Target, gas vesicle protein K from Streptomyces sp.: MTTQRRKVELDPDTVERDLARLVLTVVELLRQLMERQALRRVEGGDLTEEQEERIGLTLMLLEDRMELLRTRFGLEPEDLNLDLGPLGPLL

Starting binder, a nanobody (VHH): EVQLVESGGGLVQPGGSLTLSCAASGFSGRIYRMAWYRQAPGKKRELVAGIIGDYFKSYMDSVKGRFTISRDNAKNSVYLQMNSLRAEDTAVYYCAASQAGPYGRTYWGQGTLVTVSS

Predicted starting complex, target first:
């Protein structure tokens, strides 16, 4: 009787893409947390105009790099929301 | 359907000024960021200026002090005031916008040409 369990064949391209998806999902989560923290400090008046500009540039460049990496691995923005089963999506 | 429509490009002499406008439509939620990129012939597209929310603004070093980005959230529009234009500012300028949230897809306009020449 042939079992329903197939041997797991690791495709190097699929494994690389799945790892990239996980890593980029975590980075996106961190980006959103950092943005919320930066917003609180701006609203609290804790930042100079130069600091606000530097934060803005950093967030813009990070988003650009995230898009480049997603595209390199054939990922769409929706792919960065991995479903962890009972824990649901990370994002 | 999401659309970004740029306007305001044209021919201007060095030292002159232009205001670029970009109107966004078709977004179903808040627009997270709006930005201007440019691409000169044979060169990579580069970020010129960006705005996140109402207050995080950024500029590339070569335009700082000369260009000003602003947005009108009621019109879903972004503007780029370009002053003291130089020949090296000649490029096709692209508007970009990203939706807020975990699905931060970036949408692009078709571009508007800015030529700075005597």
């Amino acid at each position: 009787m042939t079992t329903q369990r197939r041997k797991v064949e690791l495709d190097p391209d699929t494994v690389e893409r799945d790892l990239a998806r996980l890593v980029l999902t975590v980075v996106e989560l961190l980006r959103q947390l950092m943005e919320r923290q930066a917003l609180r400090r701006v609203e609290g008046g804790d930042l100079t105009e130069e600091q606000e500009e530097r934060i803005g540039l950093t967030l813009m460049l990070l988003e650009d790099r995230m898009e480049l990496l997603r595209t390199r691995f054939g990922l769409e923005p929706e792919d960065l929301n991995l479903d962890l089963g009972p824990l649901g999506p990370l994002l | 359907e999401v659309q970004l429509v740029e306007s305001g490009g044209g021919l201007v002499q060095p030292g002159g000024s232009l205001t670029l406008s970009c109107a966004a439509s078709g977004f179903s939620g808040r627009i997270y960021r709006m930005a201007w990129y440019r691409q000169a012939p044979g060169k990579k597209r580069e970020l010129v200026a960006g705005i996140i929310g109402d207050y995080f603004k950024s500029y590339m070093d070569s335009v700082k002090g000369r260009f000003t980005i602003s947005r009108d959230n009621a019109k879903n529009s972004v503007y780029l005031q370009m002053n003291s234009l130089r020949a090296e500012d000649t490029a096709v300028y692209y508007c970009a916008a990203s939706q807020a949230g975990p699905y931060g897809r970036t949408y692009w306009g078709q571009g508007t040409l800015v030529t700075v020449s005597s």

The site was mostly helical, with a hydrophobic patch (target A38, L39, V42, L57, L59, M60) beside an acidic stretch (target E63, D64, E67, E78). The binder initially covered the first with CDR2 and reached the second mainly with CDR1 and CDR3. Numbering is sequential along each chain. All structures and outcomes here were computed, and none was measured at the bench. Each step made swaps in the template, meaning the best binder up to that point.

Step 1, I52->F/G104->N/T106->N, was disfavored by the calculation. Binder I52 had rested against target L59 and M60, and binder T106 had hydrogen-bonded to target E67. The variant could not be placed reliably, so there were no new contacts to show which swap did the damage.

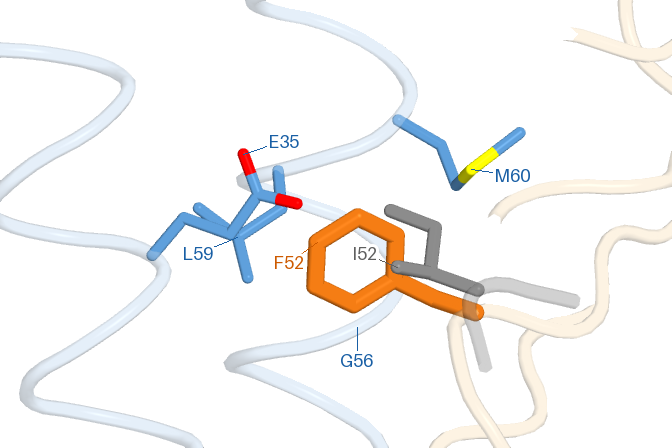
I52->F near target E35, G56, L59 and M60, with the old side chain gray, the new one orange and target residues blue. These views use one predicted model apiece and draw its polar contacts as dashes; the text counts only contacts that most of the models share.

Step 2, Y103->P, made no real difference, and the template stayed. The tyrosine had touched target E78 and hydrogen-bonded to target N81, whereas proline found no lasting partner. Those tyrosine contacts were apparently dispensable.

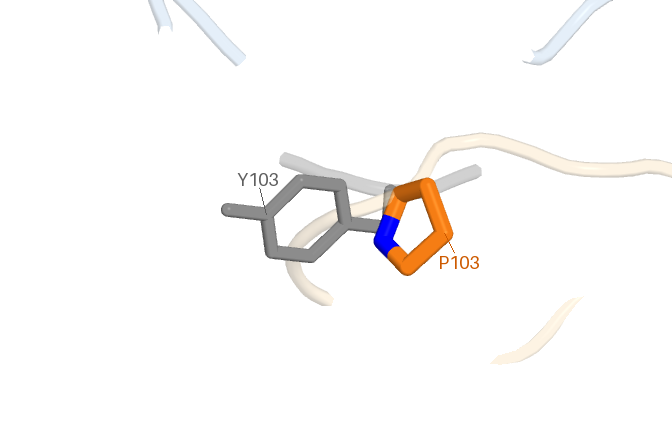
Y103->P, with the old binder overlaid on the new pose and no target residue close enough to draw.

Step 3, Y32->L, was favored and became the template. This CDR1 tyrosine had hydrogen-bonded to target R31 and E35. Leucine gave up those bonds but still lay against E35. A hydroxyl has to shed water to bond at an interface, so this one may have contributed little, with a smaller side chain fitting more easily.

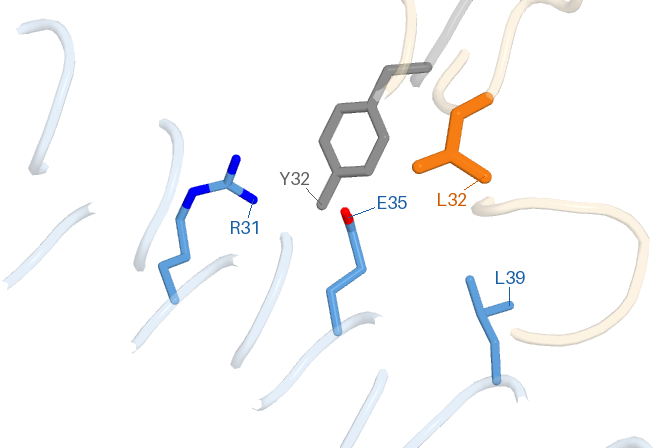
Y32->L beside target R31, E35 and L39.

In step 4, F56->K/P102->A/R105->Y was strongly disfavored. Binder F56 had been nestled among target A38, L39, V42 and I55, and binder R105 had paired with target E76 and E78. No dependable pose emerged. Putting a charge into that greasy patch is a plausible cause, though it was not tested alone.

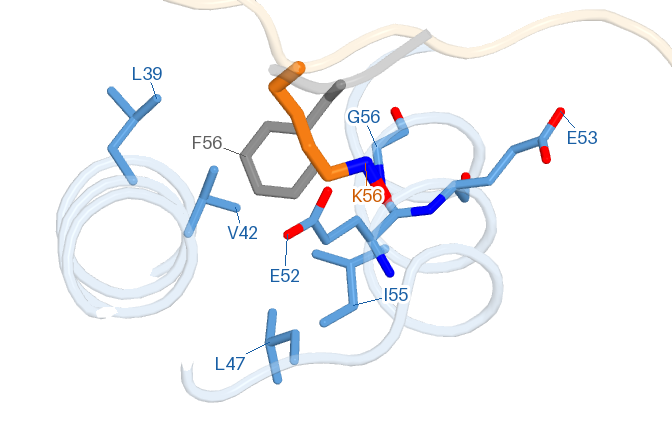
F56->K with target residues including L39, V42, E52 and I55.

Step 5 tried R33->L/F56->M/S58->L, which the calculation disfavored heavily. It removed binder R33's salt bridges to target E63 and D64 while altering two CDR2 residues on the hydrophobic patch. The binder's placement was again uncertain, so the blame could not be divided.

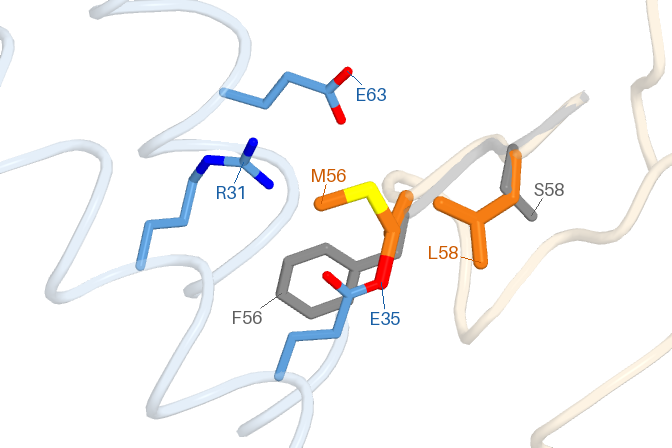
F56->M/S58->L, with the old binder overlaid on the new pose and target R31, E35 and E63 drawn.

Step 6, F56->I/G101->R/R105->K, was favored and carried forward. Isoleucine kept a smaller hydrophobic footprint on target A38, L39 and V42. In CDR3, position 101 lost a backbone hydrogen bond to target Q32, and position 105 lost its bridges to target E76 and E78. Elsewhere, binder R33 gained a bridge to target E35, and binder M60 reached target L61. The swapped residues mostly lost contacts, so their own interactions did not explain the gain.

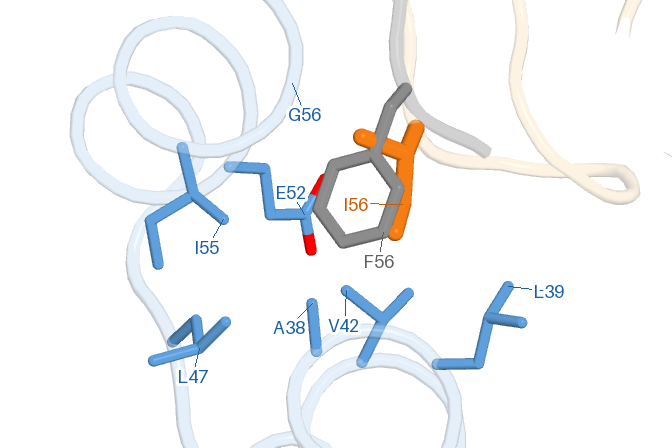
F56->I with target residues including A38, L39, V42 and I55.

Step 7 brought Y55->N/I56->L/Y103->P and was disfavored. Asparagine only grazed target V42, where the tyrosine had rested. Leucine shifted toward target E52 and G56 while staying on L39, and proline kept target E28 but let go of P77 and L80. Thinner nonpolar coverage may have been the cost.

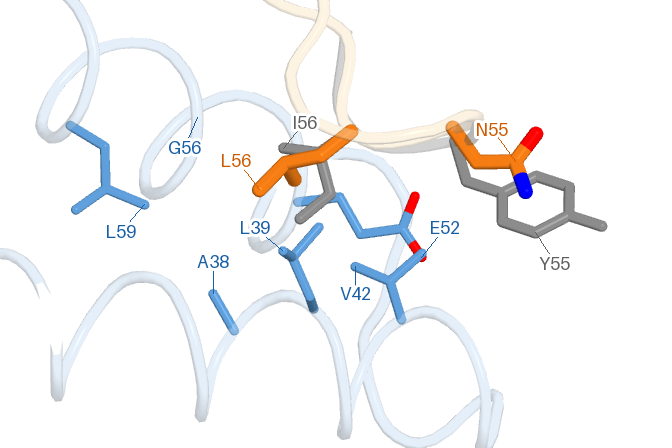
I56->L/Y55->N near target A38, L39, V42, E52 and G56.

Step 8, R33->L/Y55->N/I56->L, was disfavored by a wide margin. The same CDR2 pair now came with the loss of binder R33, which had bridged to target E35 and E63. No trustworthy pose resulted, perhaps because the charged and hydrophobic anchors were disturbed together.

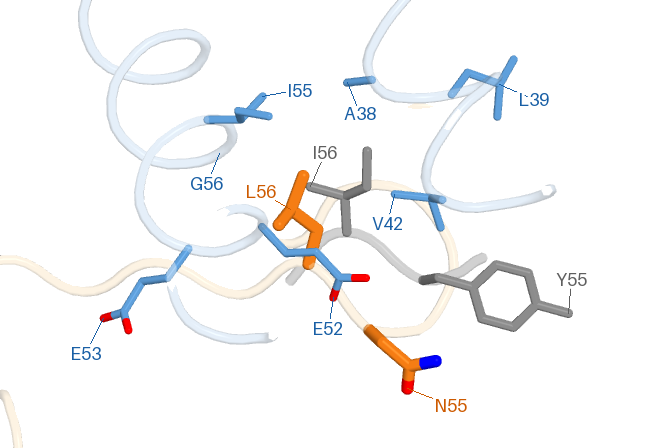
I56->L/Y55->N near target A38, L39, V42, E53 and I55.

In step 9, I56->L/S58->G/S98->R/Y103->P was slightly favored and became the template. Binder S98 in CDR3 had hardly reached target E63, but arginine formed salt bridges with E63, D64 and E67. Binder L56 lay on target L39, E52 and G56, while the new glycine and proline made only glancing contact. A positive charge in the acidic cluster is a likely contributor, although four swaps shared this small gain.

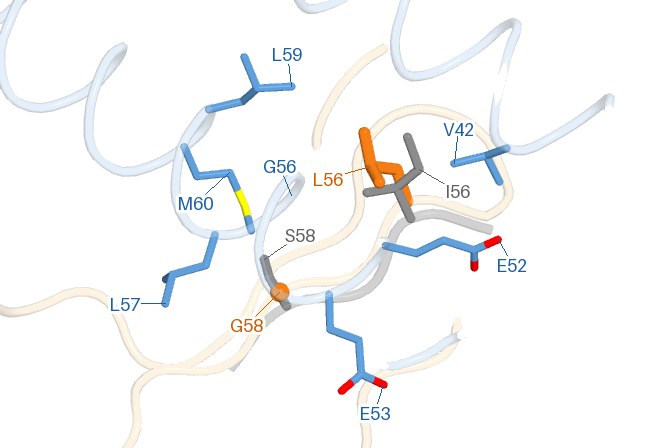
I56->L/S58->G with target residues including E52, G56, L57 and M60.

Step 10 made Y59->K/R98->Y/G104->W, and the calculation strongly disfavored it. Binder Y98 still touched target E63 but could not replace the salt bridges, and binder K59 loosened the contact with target E53. Tryptophan gained a hydrogen bond to target Q32 and contact with L91, evidently too little to offset the losses.

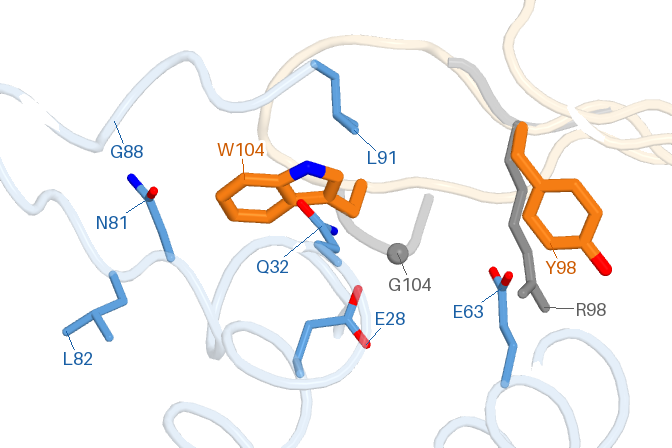
G104->W/R98->Y near target E28, Q32, E63 and L91, with the old binder overlaid on the new pose.

Step 11, Y55->V/K57->V/Y59->I/K105->M, was disfavored. Binder V55 sat against target V42, and position 59 traded packing for a backbone hydrogen bond to target E53. Both lysines had been peripheral, as were their replacements. The contacts gave no clear reason, though shedding positive charge may suit this acidic surface poorly.

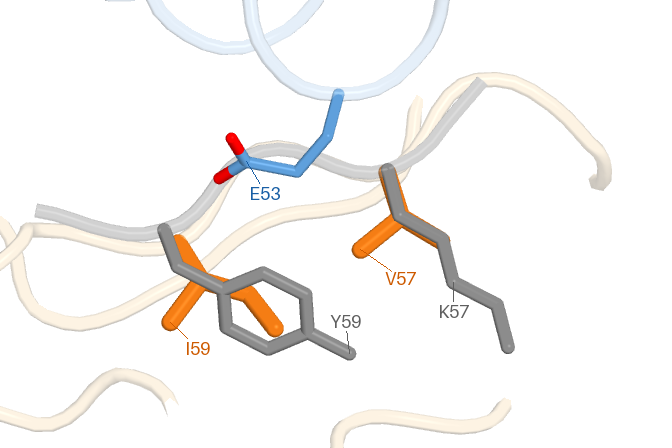
K57->V/Y59->I beside target E53.

Step 12, R30->D/L32->E/T106->R, came out level and was not kept. Binder R106 replaced a hydrogen bond to target E67 with salt bridges to D64 and E67, as binder R98 exchanged target E67 for E35. Binder E32 paired with target R36 but sat near the like-charged E35, so gains and penalties may have cancelled. Position 30 stayed off the interface.

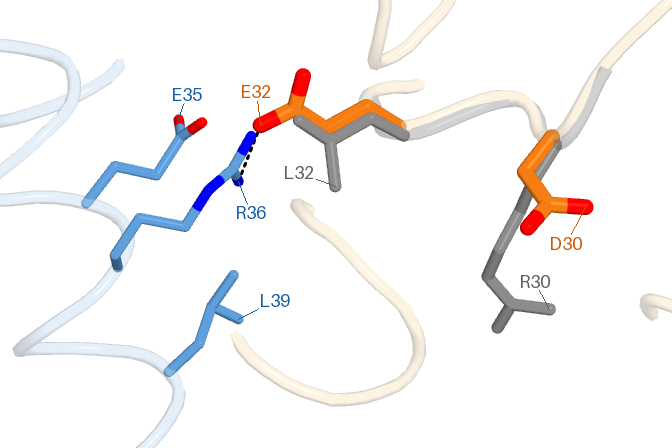
L32->E/R30->D near target E35, R36 and L39.

With R33->A/Y55->R/R101->G in step 13, the calculation showed no preference, leaving the template in place. Alanine dropped binder R33's contacts with target M60, E63 and D64. Binder R55 possibly compensated by bridging to target E52 and hydrogen-bonding to the backbone of target V42. Position 101 had no stable partner either way.

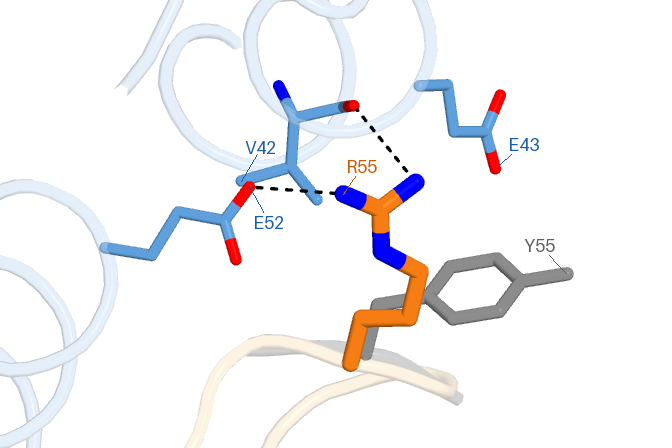
Y55->R beside target V42, E43 and E52.

Step 14, S28->T/R30->E/R33->A, was disfavored. Binder positions 28 and 30 were out of steady contact before and after, while alanine again abandoned target M60, E63 and D64. This time the swaps offered no replacement salt bridge and made the binder more negative, which could account for the difference.

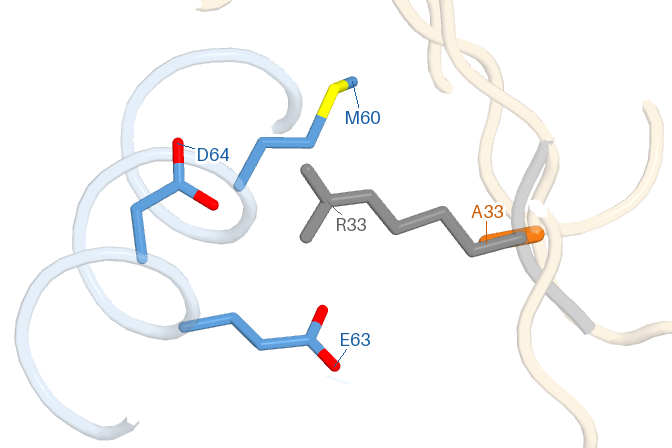
R33->A beside target M60, E63 and D64.

Step 15, I52->W/G58->I/R98->Y/G104->Y, was sharply disfavored. New contacts were plentiful: tryptophan hydrogen-bonded to target E35, isoleucine pressed against target L57 and M60, and both tyrosines reached target E28 and Q32. But the pose moved, binder R98's bridges vanished, and binder R33 and Y37 lost interactions with target D64. The added bulk seems to have pushed the binder out of a better arrangement.

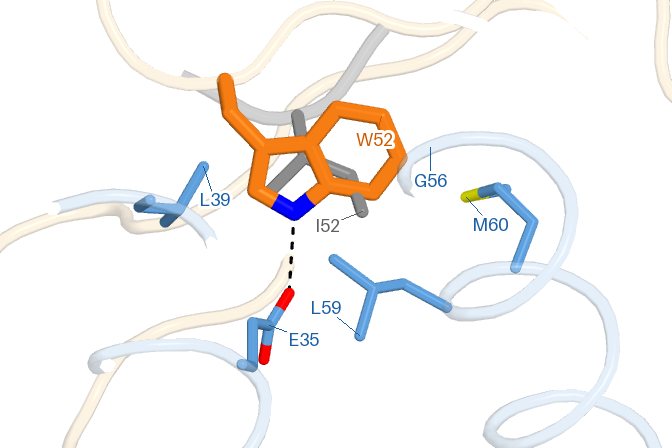
I52->W among target E35, L39, G56, L59 and M60.

Step 16, R30->D/R33->L/T106->K, was favored by the calculation and became the template. Leucine surrendered the arginine's salt bridges but, unlike alanine, stayed against target M60. Lysine bridged to target D64 and E67, where threonine had only hydrogen-bonded to E67, and binder R98 now paired with target E35 and E63. Binder D30 made no lasting contact. R33->L had been part of steps 5 and 8, and it may have worked here because CDR3 now served the acids.

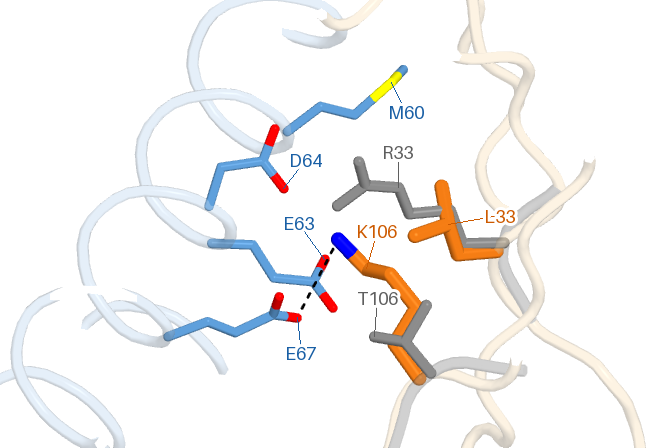
R33->L/T106->K with target M60, E63, D64 and E67.

In step 17, L32->F/G50->W/R98->N was strongly disfavored. Binder L32 had lain on target E35 and L39, and binder G50 had just brushed target M60. The variant had no reliable pose. Crowding by the new rings and loss of binder R98's charge are both reasonable suspects.

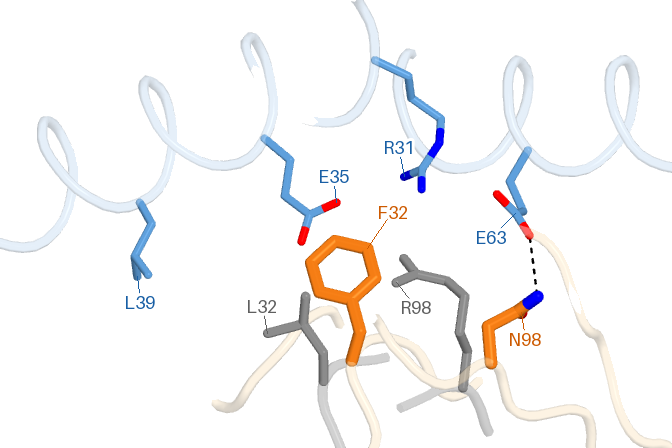
R98->N/L32->F near target R31, E35, L39 and E63.

Step 18, L32->R/Y55->G/K105->R, was neither favored nor disfavored, and was dropped. Binder R32 bridged to target E35 and E63, though close to the positive R31, and binder R105 regained target E76 and E78. Meanwhile glycine left target V42, and binder I52 lost target L39 and L59. Extra charge pairs apparently just balanced the lost packing.

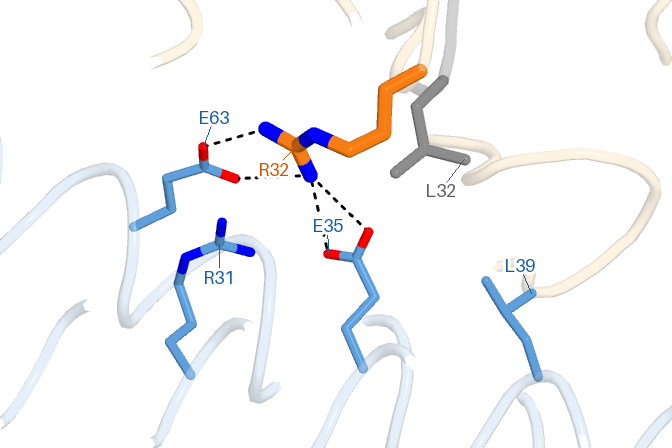
L32->R near target R31, E35, L39 and E63.

Step 19, L33->A/Y55->G/P102->E/K106->R, roughly tied with the template and did not replace it. Contact with target M60 and V42 faded at binder positions 33 and 55, and the glutamate found no partner. Arginine kept the bridges to target D64 and E67 and added E63, which may have made up the difference.

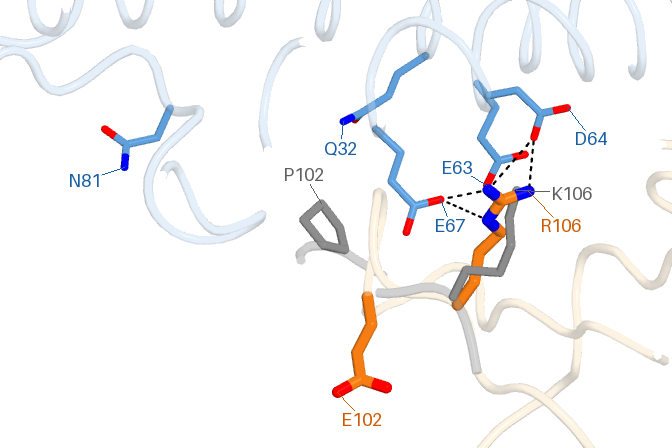
K106->R/P102->E with target Q32, E63, D64, E67 and N81.

The best design overall came from step 16, and the calculation strongly favored it over the start. It carried R30->D/Y32->L/R33->L/F56->L/S58->G/S98->R/G101->R/Y103->P/R105->K/T106->K, and its interface was predicted with confidence.

Final binder: EVQLVESGGGLVQPGGSLTLSCAASGFSGDILLMAWYRQAPGKKRELVAGIIGDYLKGYMDSVKGRFTISRDNAKNSVYLQMNSLRAEDTAVYYCAARQARPPGKKYWGQGTLVTVSS

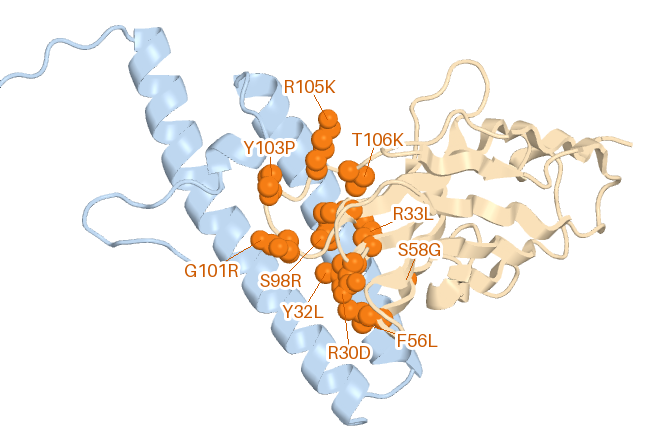
The final complex, with the target pale blue, the binder pale orange and side chains that differ from the start as orange spheres.

Against this target, the predictions favored moderately sized aliphatic side chains on the hydrophobic patch. Binder L32, I52 and L56 gathered around target L39, and binder L33 and I52 covered target M60. The unchanged framework also took part, with binder L47 and M60 on target L61, binder Y37 on target D64 and binder K64 on target E53. For the acidic cluster of target E63, D64 and E67, they favored long positive side chains: arginine at binder position 98, and lysine or possibly arginine at 106. Binder positions 30, 101, 103 and 105 looked more forgiving.

The predictions argued against a charge at binder position 56, large rings at 50, 52 or 104, and removing a positive residue from the acidic cluster without a compensating interaction. Most of those swaps came in groups, so these are inferences. The most consistent warning concerned binder R98, since every variant that replaced it was strongly disfavored.